# Substitutions in a minibinder against a helix-turn-helix protein

Target, a helix-turn-helix domain-containing protein from Pseudomonadota: MQLSTSSDRRHVMDEKLFKELEANLKEAVKVAKGASKPKSIYVVLTPAQIKAIRASVNMSQASFARAFQLSTDTIKGWEQGKRKPDAAATNYLRLIRANPELVLKTLAA

Starting binder, 64 residues: SLSKEVAIKMIEGLLQVMREELEFLKKQEKSENEKTRKEAKKLIPEAKKEIKDYEKFLEYVKNQ

Predicted complex (target, then binder):
């Protein structure tokens, strides 16, 4: 992690942490496998699964987008099956499903 | 530190969800719908590999 003692407070744990975790995941995958792969391996969430995540926090598409710093068009596209989330977005959605309060706290820092 | 503990909690959350997704796929593998069974059989090895990769990443982070 790139956090230092002077900036190790929780306000440095915003969405940048999620991107840093994704970068570390990519490096760990390379190290663990011993070979480089050109694409990330991940299981894509279905439109129904994405809608269920939003329902679990009882938010409209617009409210969900605002709270989690996404565009409303992005959420609509995912839930309609017009676009698929990439690896980073999939893991972001998984984090929201697992612990939405932690994600919101991290974003507010 | 606090940031390490938060990172561990986040990775553990990802693994929890990935394991639930894998269990859902295992149920779909027994579906009466052939398309559903075929999709589940394709995705199960990928889900297992993703879980293994994140388990290794969790251990890496814990040892930092």
């Amino acid at each position: 992690m790139q956090l230092s003692t002077s900036s190790d407070r929780r306000h440095v744990m915003d969405e940048k942490l999620f991107k840093e975790l994704e970068a570390n995941l990519k490096e760990a995958v390379k190290v663990a496998k011993g070979a480089s792969k050109p694409k990330s391996i991940y299981v894509v969430l279905t439109p129904a699964q994405i809608k269920a995540i939003r329902a679990s926090v009882n938010m409209s598409q617009a409210s969900f987008a605002r709270a989690f710093q996404l565009s409303t068009d992005t959420i609509k596209g995912w839930e309609q099956g017009k676009r698929k989330p990439d690896a980073a977005a999939t893991n972001y959605l998984r984090l929201i499903r697992a612990n939405p309060e932690l994600v919101l706290k991290t974003l507010a820092a | 530190s606090l940031s390490k503990e938060v990172a561990i909690k986040m990775i553990e959350g990802l693994l929890q969800v990935m394991r639930e997704e894998l269990e859902f796929l295992k149920k779909q593998e027994k579906s009466e719908n052939e398309k559903t069974r075929k999709e589940a059989k394709k995705l199960i090895p990928e889900a297992k590999k993703e879980i293994k990769d994140y388990e290794k990443f969790l251990e890496y982070v814990k040892n930092q």

The binder's first helix lays Met10, Leu14, Val17 and Met18 against a helical target surface that includes Leu21, Arg94, Leu95, Ala98 and Leu102. Binder Glu20 and Glu21 form salt bridges with target Arg97 and Arg94, while the second helix reaches a target loop at Ile41 and Tyr42. All structures and binding effects here are computed predictions, not laboratory measurements.

## 1. Gly13Leu

Q: Binder Gly13, in the first helix, grazes target Ala98. Which way does predicted affinity move with Gly13Leu?

A: Downward. The binder cannot be placed reliably, perhaps because leucine needs more room than this spot offers.

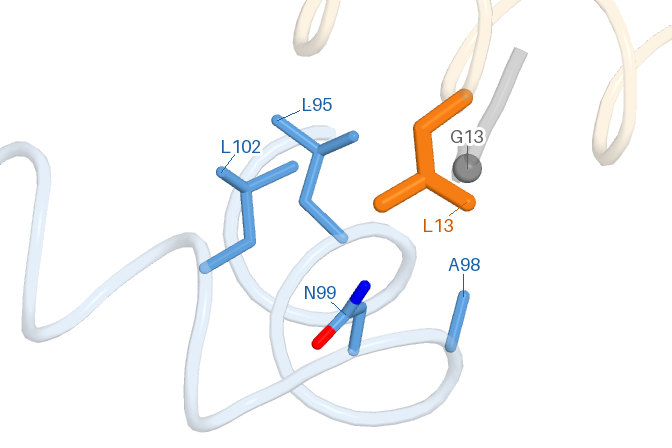
Gly13Leu near target Ala98 and Leu102, with the old residue gray, the new orange and the target's residues blue. Throughout, dashed lines are the polar contacts of just the one model drawn; the text counts only contacts that most of the models share.

## 2. Ser3Phe/Glu50Trp/Tyr54Glu

Q: Binder Ser3 has no steady contact, Glu50 meets target Tyr42 and Arg94, and Tyr54 hydrogen-bonds to target Asn91. Where does this variant stand against the start?

A: Far behind in predicted binding, with no dependable pose. Removing the salt bridge to target Arg94 may contribute.

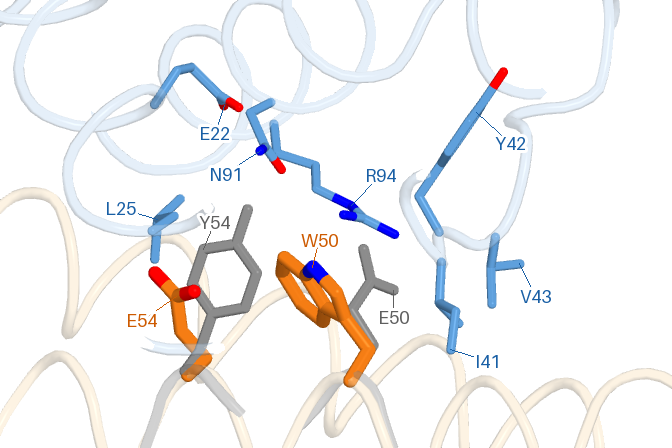
Glu50Trp/Tyr54Glu overlaid on the earlier pose, near target Tyr42, Asn91 and Arg94.

## 3. Glu46His/Ala47Leu/Tyr54Trp

Q: On the binder's second helix, Glu46 brushes target Ile41 and Tyr42, Ala47 lacks a partner, and Tyr54 bonds to target Asn91. Do these substitutions weaken binding?

A: No, they greatly strengthen predicted binding and are kept. Leu47 packs against target Val43, while His46 and Trp54 make only light contact. Covering that valine plausibly helps, though no substitution is isolated.

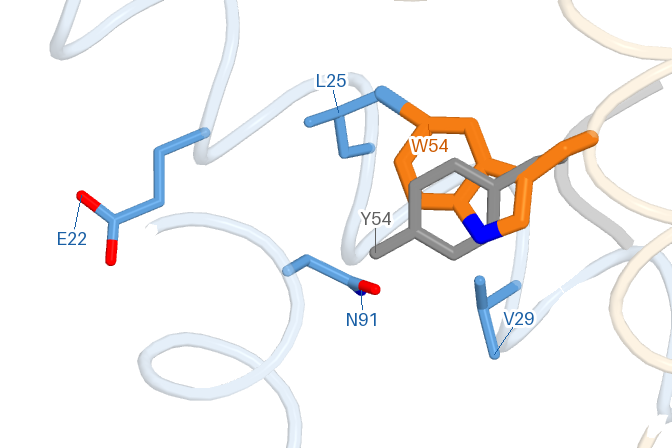
Tyr54Trp near target Leu25 and Asn91.

## 4. Ala7Lys

Q: Binder Ala7, in the first helix, just reaches target Leu21. Could you tell me whether Ala7Lys improves affinity?

A: Yes, predicted affinity improves, and Lys7 is kept. It lies against target Leu25 and forms a salt bridge with target Glu27. The binder repositions, bringing Trp54 and Phe57 onto target Lys26 and Tyr60 onto target Ala28, so the benefit may be partly indirect.

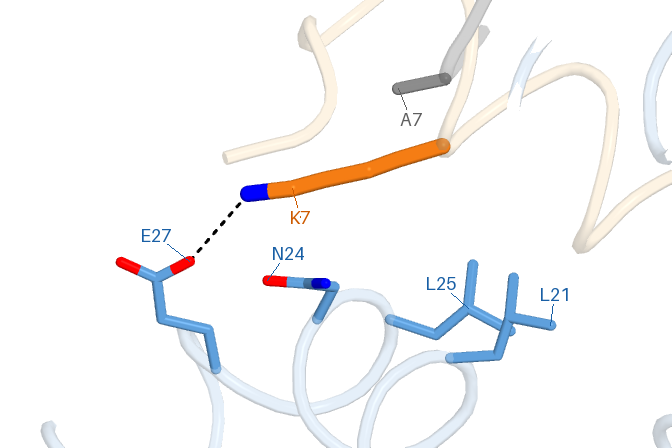
Ala7Lys near target Leu25 and Glu27.

## 5. Glu20Gln/Leu43His/Phe57His

Q: Binder Glu20 pairs with target Arg97, Leu43 touches target Val43, and Phe57 covers target Leu25, Lys26, Ala28 and Val29. Which way does modelled affinity move?

A: Sharply downward. The pose changes, the salt bridge disappears and both histidines make scant contact. Lost charge and lost hydrophobic packing could both matter.

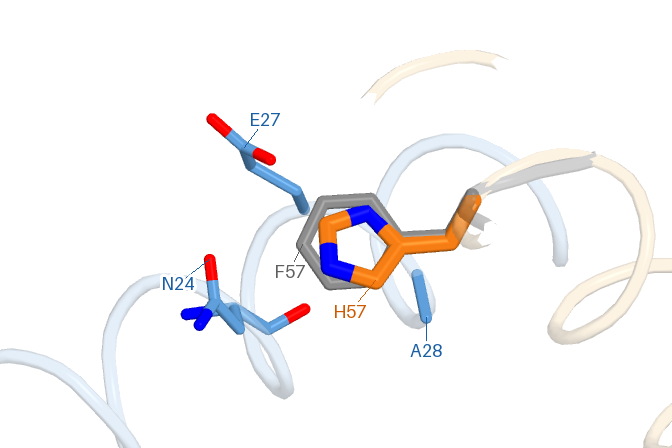
Phe57His near target Ala28, with the old binder overlaid on the new pose.

## 6. Val17Trp/Glu21Gln/Leu47Tyr

Q: Binder Val17 nestles against target Arg94, Arg97 and Ala98. Binder Glu21 meets target Leu45 and Arg94, and Leu47 meets target Val43. How does this variant compare with the best design so far?

A: It falls far behind in predicted binding and finds no convincing placement. Crowding by the aromatic rings and a lost salt bridge are plausible causes.

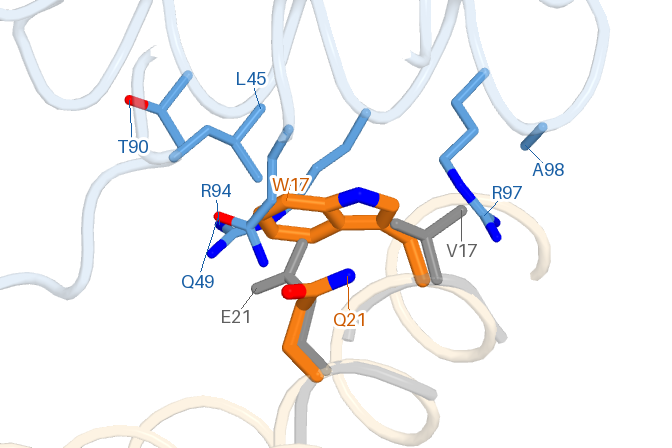
Val17Trp/Glu21Gln overlaid on the earlier pose, near target Arg94 and Arg97.

## 7. Val6Ile/Lys7Ala/His46Phe

Q: Binder Val6 touches target Leu102, Lys7 engages target Leu25 and Glu27, and His46 touches target Ile41. Is binding expected to weaken?

A: Yes, greatly. Ile6 still meets target Leu102 and Phe46 finds target Tyr42, but Ala7 loses both of lysine's contacts. Undoing variant 4 probably contributes.

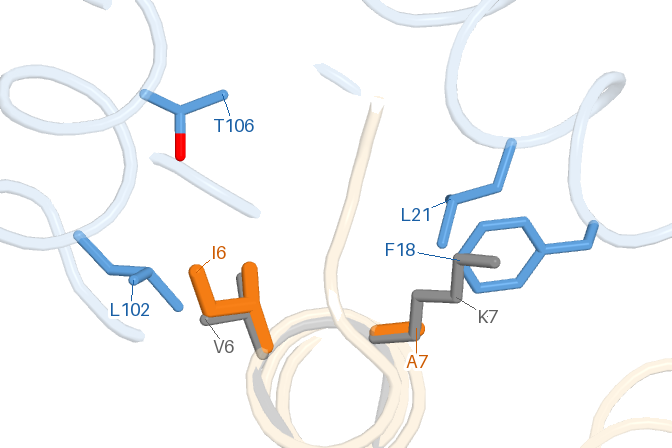
Val6Ile/Lys7Ala near target Leu21 and Leu102, with the old binder overlaid.

## 8. Glu50Asn

Q: Binder Glu50 forms a salt bridge with target Arg94. Does Glu50Asn improve affinity?

A: No, predicted affinity drops steeply. Asn50 finds no steady partner, and the binder shifts, losing packing against target Leu102 and Lys26. In this design, the charge appears to anchor the pose.

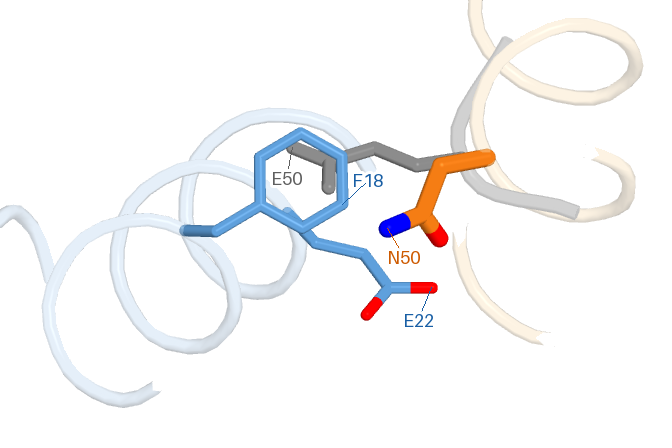
Glu50Asn with target Phe18 and Glu22, and the old binder overlaid.

## 9. Lys49Gln

Q: Binder Lys49 now has no steady target contact. Where does predicted affinity go with Lys49Gln?

A: Essentially nowhere, and the substitution is not kept. Binder Ile11 gains contact with target Leu25, but Gln49 is also unengaged, which probably explains the tolerance.

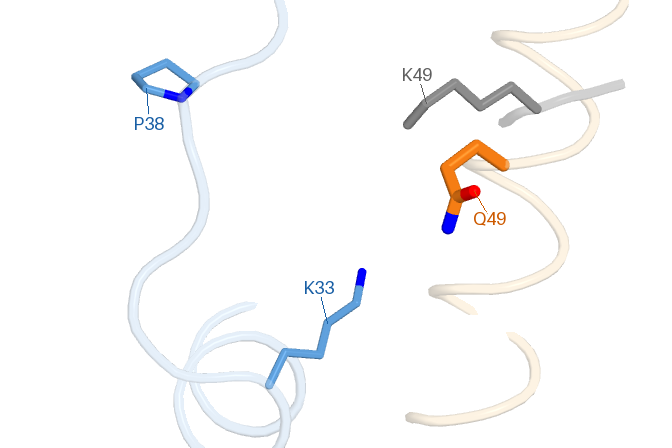
Lys49Gln near target Lys33 and Pro38.

## 10. Phe24Ala/Lys49Gln/Glu50Asn

Q: Binder Phe24 skims target Gln49, binder Lys49 is free, and Glu50 pairs with target Arg94. Where does this variant stand against the best design so far?

A: Ahead in predicted binding, so all three are kept. Asn50 hydrogen-bonds to the backbone of target Ile41 and Val43 and packs against target Tyr42. Binder Gln49 meets target Ser40 and Trp54 bonds to target Tyr42, although packing on target Lys26 is lost.

Asparagine's amide suits exposed loop backbone, yet Glu50Asn alone fares badly. Its value apparently depends on the accompanying substitutions.

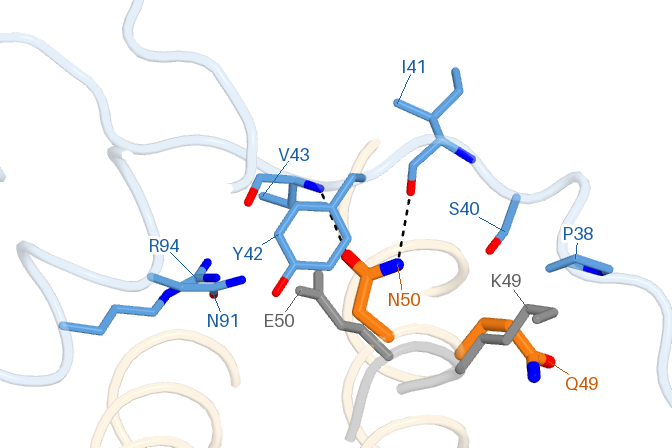
Lys49Gln/Glu50Asn near target Ser40, Ile41, Tyr42 and Val43.

## 11. Leu47Phe

Q: Binder Leu47 rests on target Val43. Does Leu47Phe weaken modelled binding?

A: Yes, severely. Phe47 still reaches that valine, but the binder moves, breaking hydrogen bonds from Asn50 to target Val43 and from Trp54 to target Tyr42. The ring may be too bulky for a close fit.

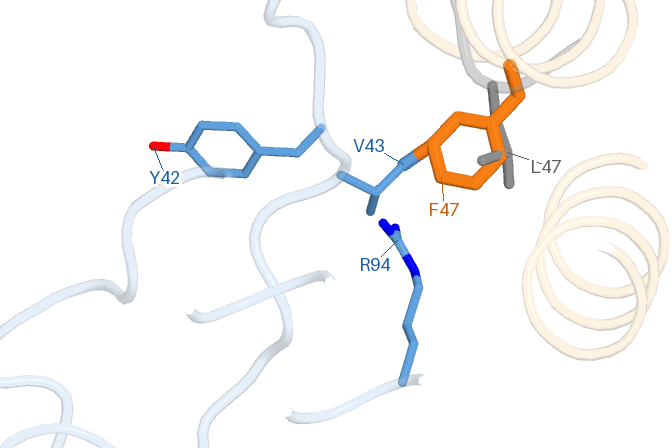
Leu47Phe near target Tyr42, Val43 and Arg94.

## 12. Ser1Asn/His46Met/Asn50Gly

Q: Binder Ser1 is unengaged, His46 touches target Ile41, and Asn50 bonds to the target loop. Do these substitutions improve affinity?

A: No, computed affinity falls sharply. Asn1 and Met46 make only glancing contact and Gly50 has no steady partner. New contacts with target Glu22 and Leu25 in the altered pose seemingly cannot replace the loop hydrogen bonds.

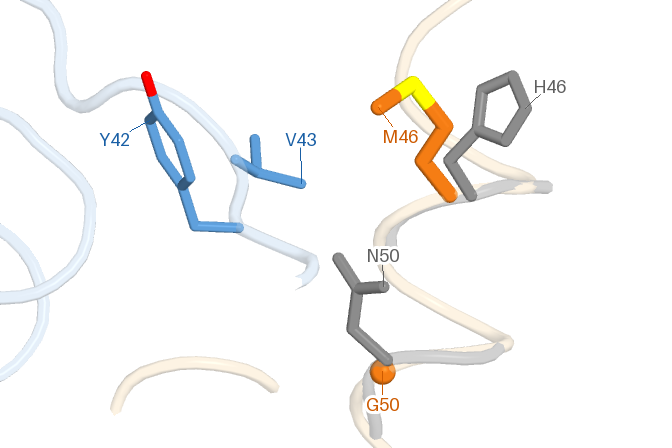
His46Met/Asn50Gly near target Tyr42 and Val43, with the old binder overlaid.

## 13. Leu47Phe/Asn50Asp/Phe57Ser

Q: Binder Leu47 and Asn50 hold the target loop, and Phe57 covers target Ala28. In which direction does predicted affinity move?

A: Downward. Phe47 packs against target Val43 and Arg94, and Ser57 bonds to the backbone of target Val29, but the loop hydrogen bonds vanish. Aspartate's lack of a side-chain donor may contribute.

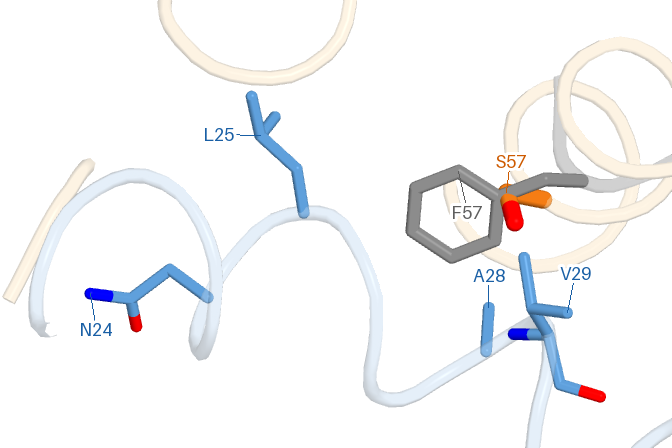
Phe57Ser near target Ala28 and Val29.

## 14. Gln49Lys

Q: Binder Gln49 lies against target Ser40. Where does Gln49Lys stand relative to the best design so far?

A: About level in predicted binding, so glutamine stays. Lys49 approaches the like charge of target Lys37, while Trp54 gains packing on target Tyr42. These effects may be small or may cancel.

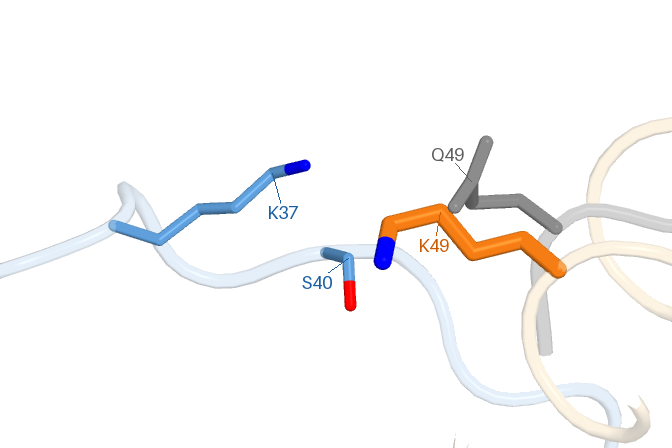
Gln49Lys near target Lys37 and Ser40.

## 15. Gly13Met

Q: Binder Gly13 still lightly touches target Ala98. Is Gly13Met predicted to weaken binding?

A: Yes, greatly, and no reliable pose emerges. Flexible methionine fares badly, as leucine does, suggesting too little space.

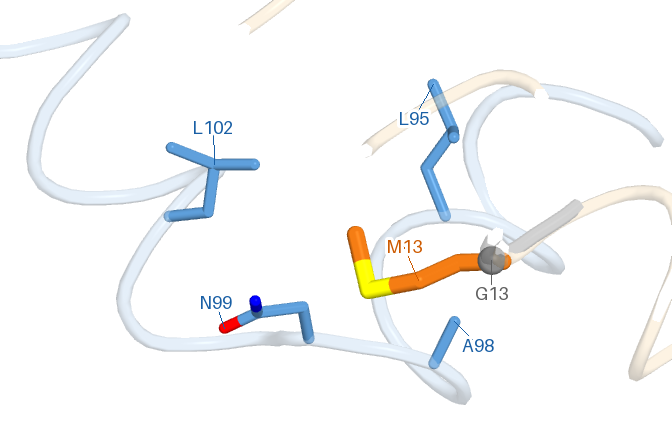
Gly13Met overlaid on the earlier pose, near target Ala98 and Leu102.

## 16. Ile11Gln/Asp53Glu/Phe57Leu

Q: Binder Ile11 has no steady target partner, Asp53 touches target Lys33, and Phe57 touches target Ala28. Can you tell whether affinity improves?

A: It does not; predicted affinity drops steeply, and the placement becomes uncertain. The contacts do not reveal which substitution is responsible.

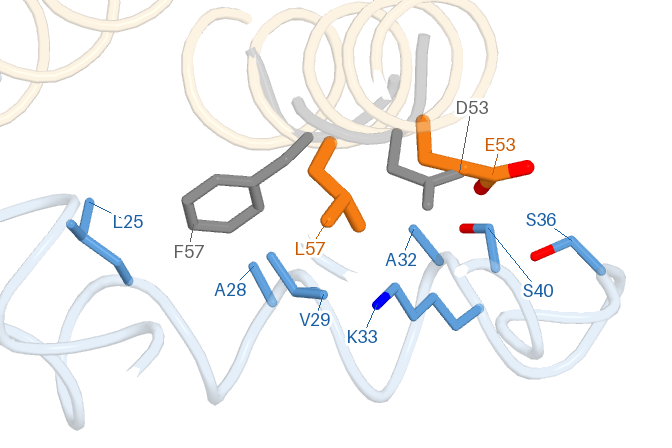
Asp53Glu/Phe57Leu overlaid on the earlier pose, near target Ala28 and Lys33.

## 17. Asn50Ser

Q: Binder Asn50 bonds to the backbone of target Ile41 and Val43. Which way does Asn50Ser move modelled affinity?

A: Downward. The binder shifts, Ser50 only brushes target Tyr42, and Trp54 loses its hydrogen bond. Serine is probably too short to bridge both backbone sites.

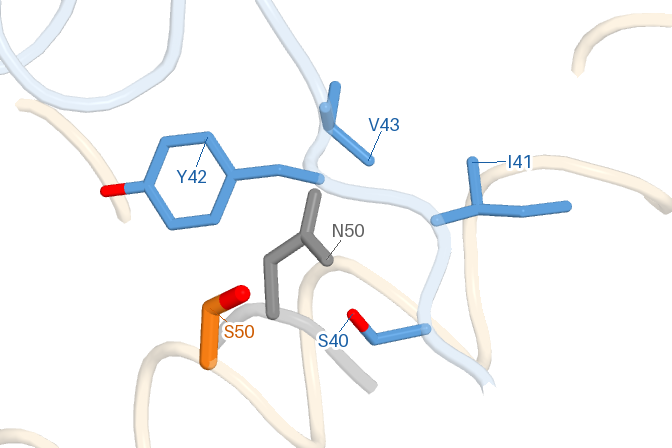
Asn50Ser near target Ile41, Tyr42 and Val43.

## 18. Lys9Arg/Glu20Asp/Leu47Lys

Q: Binder Lys9 touches target Leu102, Glu20 pairs with target Arg97, and Leu47 covers target Val43. How does this variant stand against the best design so far?

A: Far behind in predicted binding, without a trustworthy pose. A charge beside the valine and a shorter reach toward the arginine could both hurt.

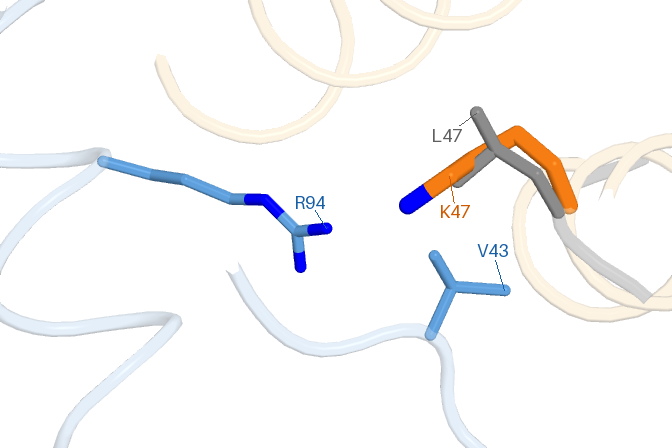
Leu47Lys overlaid on the earlier pose, near target Val43 and Arg94.

## The final design

The best design overall is variant 10: SLSKEVKIKMIEGLLQVMREELEALKKQEKSENEKTRKEAKKLIPHLKQNIKDWEKFLEYVKNQ

It carries Ala7Lys/Phe24Ala/Glu46His/Ala47Leu/Lys49Gln/Glu50Asn/Tyr54Trp. Its interface is confidently modelled, and it is predicted to bind far better than the start.

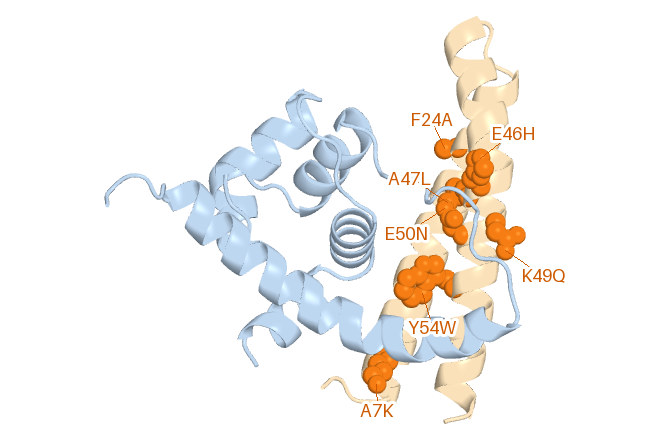
The final complex, with the target pale blue, the binder pale orange and the substituted side chains as orange spheres.

## What this target wants

On the binder's first helix, the predictions favor keeping hydrophobic Met10, Leu14, Val17 and Met18 against the surface around target Leu95, with glycine at 13 and glutamates at 20 and 21 facing target Arg97 and Arg94. Lysine is favored over alanine at 7, although its contacts do not persist in the final model.

On the second helix, they favor Leu47 against target Val43 and, alongside Ala24 and Gln49, an Asn50 amide bonded to the target's loop backbone. Aromatic Trp54 and Phe57 cover target Leu25 and Ala28, with Trp54 also bonding to target Tyr42. Binder position 49 accepts lysine or glutamine.

The predictions argue against bulky residues at binder position 13, phenylalanine at 47, shortening Asn50, and removing the Glu50 salt bridge without contacts to replace it.